Interviewer: What is the target?

Designer: A DnaJ domain-containing protein from an unclassified Endozoicomonas, possibly just one domain of it.

Interviewer: And the site?

Designer: A helical surface and the adjoining loop of His46, Pro47 and Asp48. All structures and binding effects here are model predictions, not experimental findings.

Interviewer: The target sequence is: MTHIAQLLERYNRLLIDPNLSDFKIQGIPGRDEFRKKYKKLVLRIHPDKAGKDKEELFKTIFPICEELMEKL

The starting binder, a nanobody numbered sequentially along its chain, is: QVQLQESGGGLVQAGGSLRLSCAASGNFFRPLETGWYRQAPGKERELVAGILRSGVTIYADSVKGRFTISRDNAKNTVYLQMNSLKPEDTAVYYCAVRRLVRGRPPRLIRYWGQGTQVTVSS

Modelled complex:
């Protein structure tokens, strides 16, 4: 399993909340496709923008998303 | 240790512009996020704008269309261009970074600058 595929598996696994299921990704997205989805996700979970109810998710998924942005 | 140095604050008339700078120095690293926050007297500190290492940007609704965050990687500096300033923008503005610190689990730690005063007169 490639490094990008491993990152996407971890990303998807963290999206347990059914209200965030639309952010799950199948396959390997293009960089621009991922960027658009990632920006929307950040607006939903960033503790200083969206409130603190998703802060633990932010802390875990944010570094993975940033690495995906670098690798894609 | 990351040291953050804000500059560019001052007094400006409503409708004017200012450009804030946040330079990171010392034993340098690449933070996952650099953000501008502001705190008016008696109010909680609030996010104004953020730029992620990837280049993704975030803005508070109150500043969208008026403020622009940008980054110069060669200078390790993040800027906040503030246009169409209003008296309501008066606050101490802080630069902050988020770093990923190794551990089990890894932790996101936020580091703050000293702040720079922005005062917008009517």
């Amino acid at each position: 399993m490639t490094h990008i595929a491993q990152l996407l598996e971890r990303y998807n696994r963290l999206l347990i909340d059914p209200n965030l299921s639309d952010f799950k990704i199948q396959g390997i997205p293009g960089r621009d496709e991922f960027r658009k989805k990632y920006k929307k996700l950040v607006l939903r979970i960033h503790p200083d923008k969206a409130g603190k109810d998703k802060e633990e998710l932010f802390k875990t998924i944010f570094p993975i998303c940033e690495e995906l942005m670098e690798k894609l | 240790q990351v040291q953050l140095q804000e500059s560019g604050g001052g007094l400006v008339q409503a409708g004017g512009s200012l450009r804030l700078s946040c330079a990171a120095s010392g034993n340098f690293f690449r933070p996952l996020e650099t953000g501008w926050y502001r705190q008016a007297p008696g109010k909680e500190r609030e996010l104004v704008a953020g730029i992620l290492r990837s280049g993704v940007t975030i803005y508070a609704d109150s500043v969208k269309g008026r403020f622009t965050i940008s980054r110069d990687n060669a200078k390790n500096t993040v800027y906040l261009q503030m246009n169409s300033l209003k008296p309501e923008d008066t606050a101490v503005y802080y630069c902050a970074v988020r770093r990923l610190v190794r551990g089990r689990p890894p932790r996101l730690i936020r580091y703050w600058g000293q702040g720079t005063q922005v005062t917008v007169s009517s």

Does L32V+Y59W compromise binding relative to that start?

Designer: Yes, it compromises predicted binding. In the binder's CDR1 loop, Leu32 rests against the target's Phe62, Pro63 and Glu66, while the shorter valine reaches only Phe62. In CDR2, Trp59 keeps tyrosine's backbone hydrogen bond to target Lys49. Either change could be responsible.

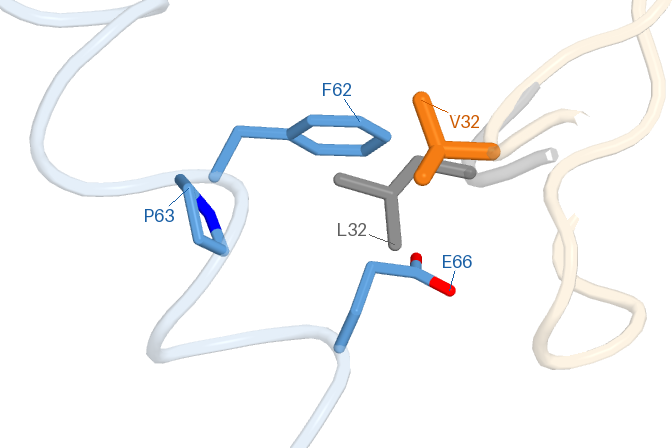
L32V beside target Phe62, Pro63 and Glu66, with the old side chain gray, the new one orange and target residues blue. In every panel, a dashed line is a polar contact in that particular model; the discussion ignores those that don't recur across predictions.

Interviewer: Does the L32Q+L52Y variant enhance binding?

Designer: No, it sharply reduces predicted binding. Gln32 retains only target Phe62. In CDR2, tyrosine at 52 also keeps Phe62 but trades Tyr38 for Val42. Both changes bring polar groups to a hydrophobic patch, which may be costly.

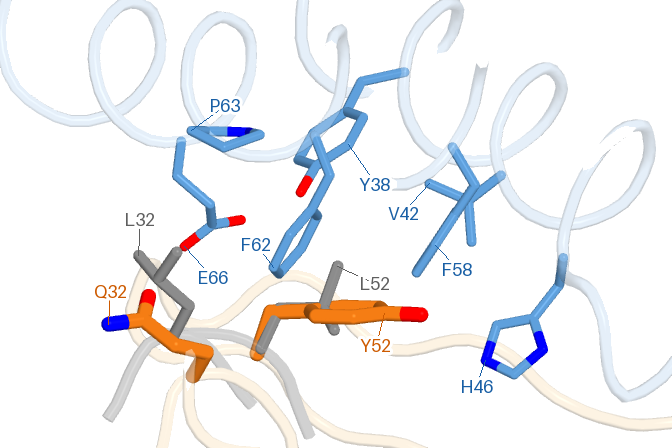
L32Q+L52Y with target Tyr38, Val42, Phe62, Pro63 and Glu66.

Interviewer: Tell me plainly whether T57S+R98L helps or harms.

Designer: It harms predicted binding badly, leaving no reliable pose. The binder's Thr57, in CDR2, only grazes target Lys39. Its Arg98, in CDR3, forms a salt bridge with Asp48 and lies against Phe58. Leucine cannot pair with an acid, so I suspect that change more.

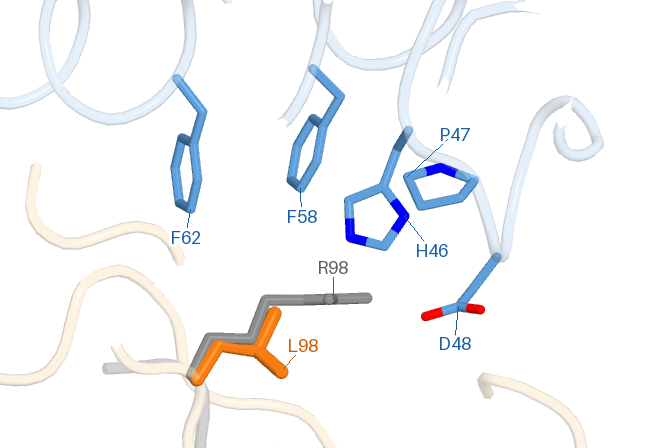
R98L, with the variant laid onto the earlier pose, near target Asp48 and Phe58.

Interviewer: Does L32V+R110K disrupt association with the target?

Designer: No, association is predicted to improve, and this becomes the current lead. Val32 gives up target Pro63 and Glu66 but sits against both Phe58 and Phe62, suitable partners for a hydrophobic side chain. In CDR3, Lys110 preserves arginine's salt bridge to Asp48. Valine also appeared in a losing pair, so I can't credit it alone.

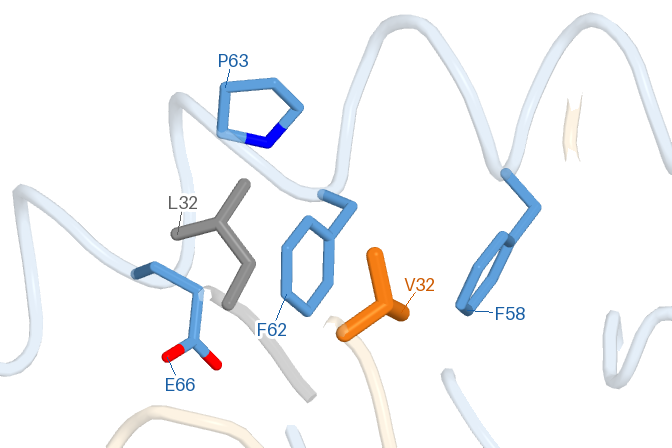
L32V with target Phe58, Phe62, Pro63 and Glu66.

Interviewer: Does L52F+K110R cost us anything?

Designer: Yes, much predicted binding is lost. In the current lead, binder Leu52 touches target Tyr38 and Val42. Phenylalanine keeps Val42 and adds His46 and Phe62, but leaves Tyr38. Arg110 still bridges to Asp48. The ring may fit poorly, though undoing the lysine change could also matter.

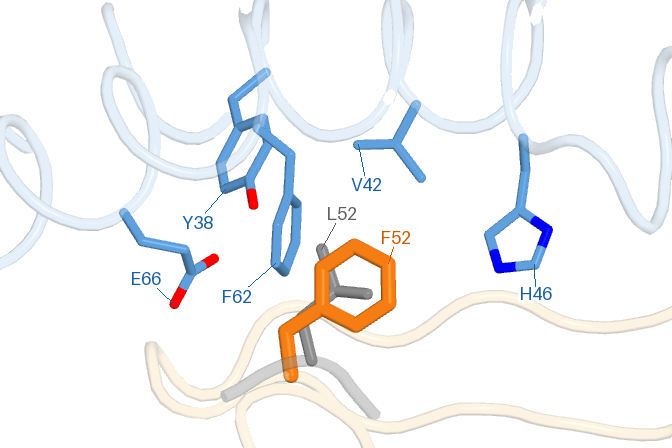
L52F with target Tyr38, Val42, His46 and Phe62.

Interviewer: Does L52I+L108M compromise binding relative to the current lead?

Designer: Yes, severely, the model predicts. Binder Ile52 holds target Val42 but loses Tyr38. In CDR3, Leu108 lies along Glu55, Phe58 and Lys59, and methionine swaps Glu55 for Phe62. Both changes stay hydrophobic, so shape seems to count. Every replacement at 52 has lost Tyr38, though each came with a second change.

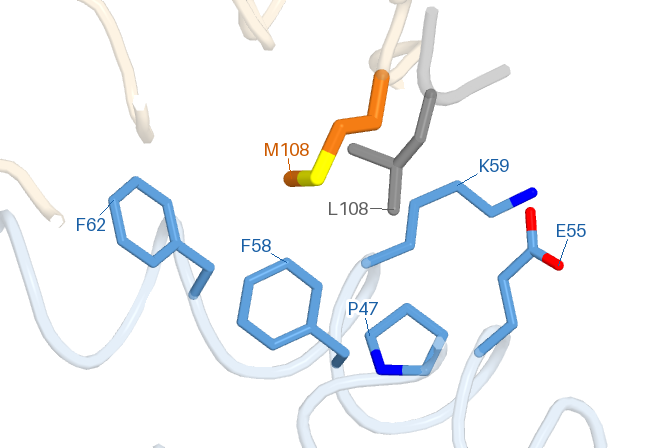
L108M with target Glu55, Phe58, Lys59 and Phe62.

Interviewer: Does the E33M+R98G variant enhance binding?

Designer: No, it reduces predicted binding. The binder's Glu33, in CDR1, hydrogen-bonds to target His46, whereas methionine merely rests against it. Gly98 loses arginine's contact with Pro47 and its salt bridge to Asp48. Two polar links to the target loop vanish together, a plausible explanation.

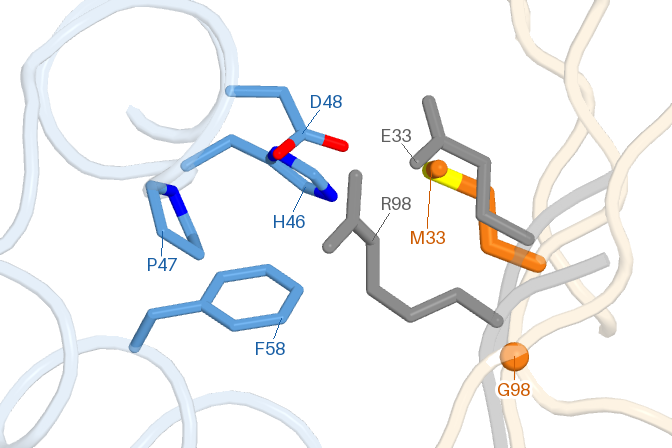
E33M+R98G with target His46, Pro47 and Asp48.

Interviewer: Plainly, does R53W+R98Q help or harm?

Designer: It harms, according to the prediction. The binder's Arg53, in CDR2, leans on target Phe62, while tryptophan only brushes Phe62 and Glu66. Gln98 gives up Pro47 and Asp48 and hardly reaches His46. A neutral polar group seems a poor substitute for the positive charge.

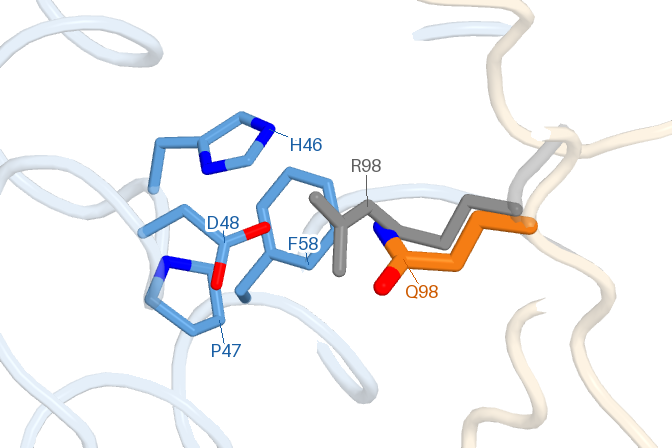
R98Q with target His46, Pro47 and Asp48.

Interviewer: Does R53E+R99Y disrupt association?

Designer: No, predicted association is promoted, and both changes join the current lead. Binder Glu53 leaves target Phe62 and sits near Glu66, where like charges should repel. Position 99, in CDR3, has no steady target contact before or after. Binder Leu52 regains Phe62 while Val32 loses Phe58. These contacts don't explain the gain.

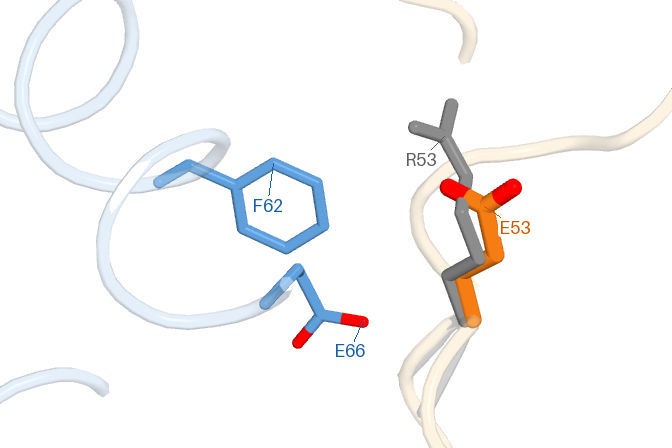
R53E with target Phe62 and Glu66.

Interviewer: Does E33Y+E53D cost us anything in binding?

Designer: Yes, the predicted loss is large, with no dependable pose. A bulky tyrosine replaces the binder glutamate that hydrogen-bonds to target His46, while aspartate shortens the acid near Glu66. Disturbing the His46 link is my guess, but the changes can't be separated.

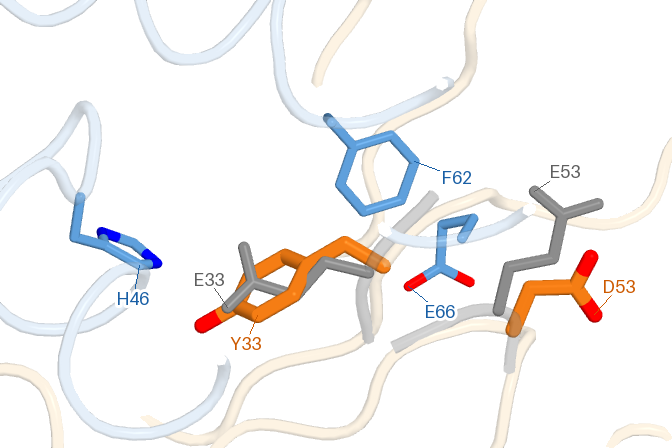
E33Y+E53D, with the variant laid onto the earlier pose, near target His46, Phe62 and Glu66.

Interviewer: Does S54W+P106Q compromise binding?

Designer: Yes, predicted binding falls steeply. The binder's Ser54, in CDR2, hydrogen-bonds to target Glu66 through both backbone and side chain, and touches Met69. Tryptophan spreads over Arg35, Tyr38, Glu66 and Met69 but makes neither bond. In CDR3, glutamine at 106 touches Pro63 and loses proline's backbone hydrogen bond to Lys59. Broader packing apparently can't replace those bonds.

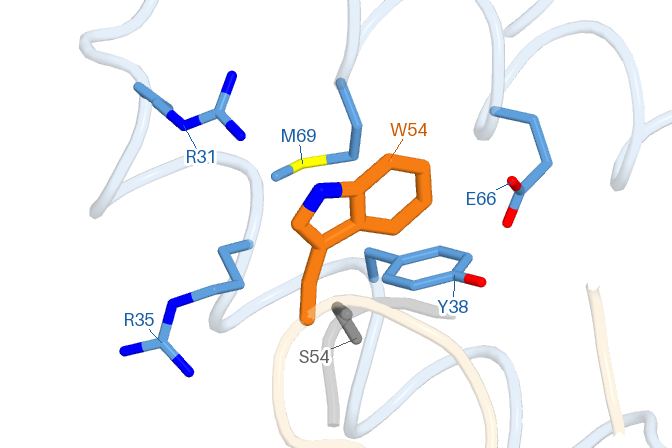
S54W, with the old binder laid onto the new pose, near target Arg35, Tyr38, Glu66 and Met69.

Interviewer: Does the V32F+S54K variant enhance binding?

Designer: No, binding is predicted to be much weaker. Binder Phe32 adds target Phe58 to valine's Phe62 contact. Lys54 keeps the backbone bond to Glu66 and gains a salt bridge to Glu70, but loses serine's side-chain bond and Met69. Binder Arg98 and Leu108 also slip off Pro47, so the larger side chains may be shifting the fit.

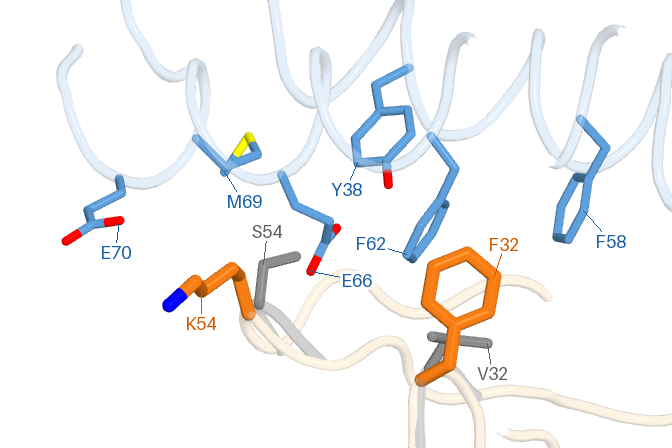
V32F+S54K with target Phe58, Phe62, Glu66, Met69 and Glu70.

Interviewer: Tell me plainly whether V32F+L100Y helps or harms.

Designer: It harms predicted binding greatly. Here binder Phe32 touches only target Phe62, as valine does. In CDR3, tyrosine at 100 exchanges leucine's Lys59 contact for Pro63. Binder Arg98 and Leu108 again leave Pro47. Both variants with Phe32 share that loss, hinting that the ring is too bulky.

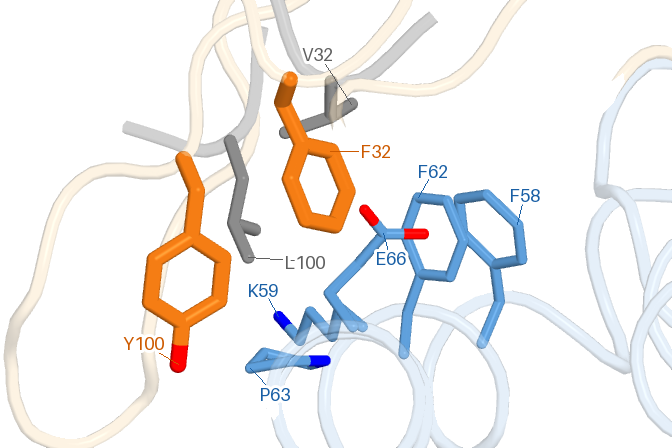
V32F+L100Y with target Lys59, Phe62 and Pro63.

Interviewer: Does T57S+R107K disrupt association?

Designer: No, predicted association is essentially unaffected, and the current lead stays. Before and after, binder position 57 skims target Lys39 and position 107, in CDR3, skims Lys59. These are conservative changes at the rim. Tolerance of Ser57 here points toward R98L as the trouble in their earlier pairing.

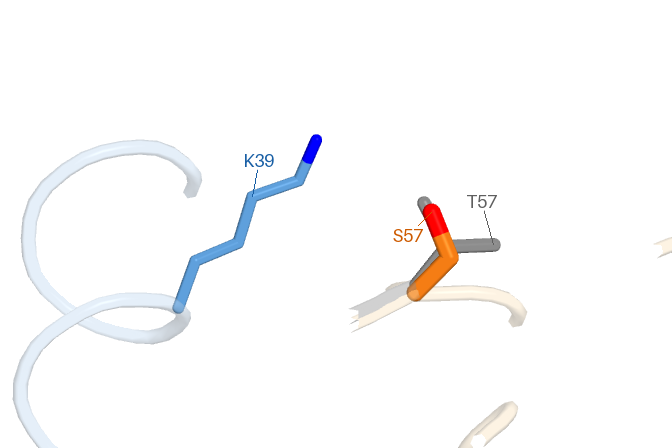
T57S beside target Lys39.

Interviewer: Does V56A+L108P cost us anything?

Designer: Yes, predicted binding drops heavily, and no trustworthy pose emerges. The binder's Val56, in CDR2, covers target Tyr38, Lys39 and Met69, while Leu108 covers Pro47, Glu55, Phe58 and Lys59. Alanine offers less hydrophobic surface and proline constrains the backbone, so both patches may suffer.

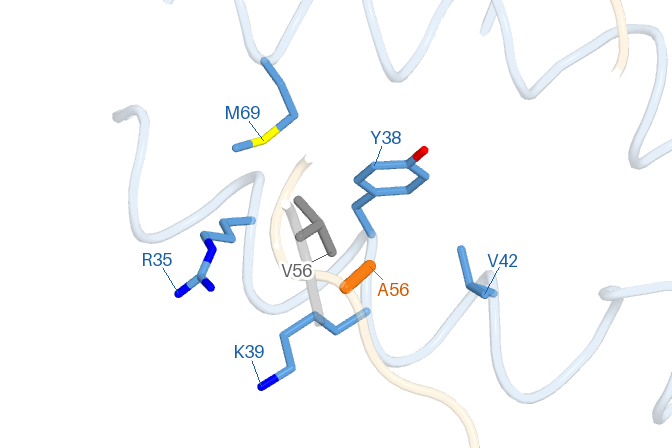
V56A with target Tyr38, Lys39 and Met69.

Interviewer: Does L100F+L108F compromise binding relative to the current lead?

Designer: Yes, it is predicted to weaken it. Binder Phe100 moves from target Lys59 to Pro63, as tyrosine did. Phe108 keeps Phe58 and Lys59 but loses Pro47 and Glu55. Flat rings seem to fit this surface less well than leucines.

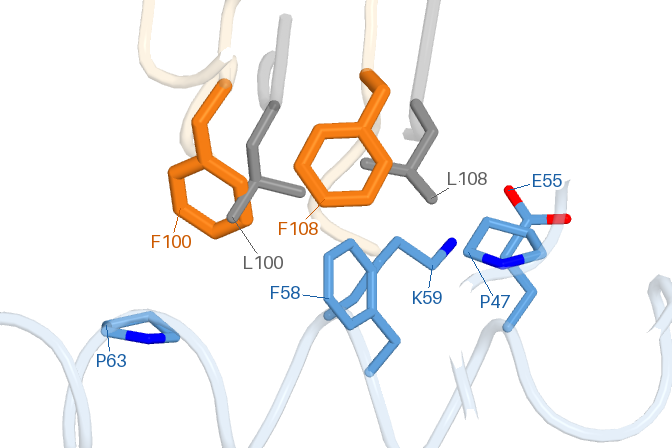
L100F+L108F with target Pro47, Glu55, Phe58, Lys59 and Pro63.

Interviewer: Which design comes out best overall?

Designer: The one carrying L32V+R53E+R99Y+R110K, which has a confidently modelled interface and is predicted to bind better than the start. Its sequence is: QVQLQESGGGLVQAGGSLRLSCAASGNFFRPVETGWYRQAPGKERELVAGILESGVTIYADSVKGRFTISRDNAKNTVYLQMNSLKPEDTAVYYCAVRYLVRGRPPRLIKYWGQGTQVTVSS

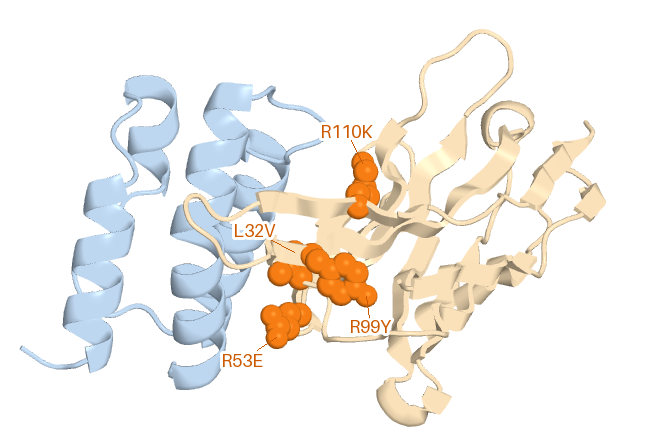
The whole final complex, with the target pale blue, the binder pale orange and side chains that differ from the start as orange spheres.

Interviewer: So what does this target want from a binder?

Designer: The predictions favor polar partners for its loop: binder Glu33 for His46, and Arg98, Lys110 and the framework's hydrogen-bonding Tyr37 for Asp48. On the helices, they favor small, polar Ser54 at target Glu66 and Pro106's backbone bond to Lys59.

They also favor medium-sized aliphatic side chains. Binder Val32, Leu52, Val56 and Ile58 cover the surface around target Tyr38, Val42 and Phe62, while Leu100 and Leu108 lie against Lys59, with Leu108 also reaching Pro47 and Phe58.

They argue against aromatic rings at binder positions 32, 52, 54, 100 and 108, and against replacing Glu33 or Arg98. Since every change came in a pair, these preferences for individual positions remain inferences.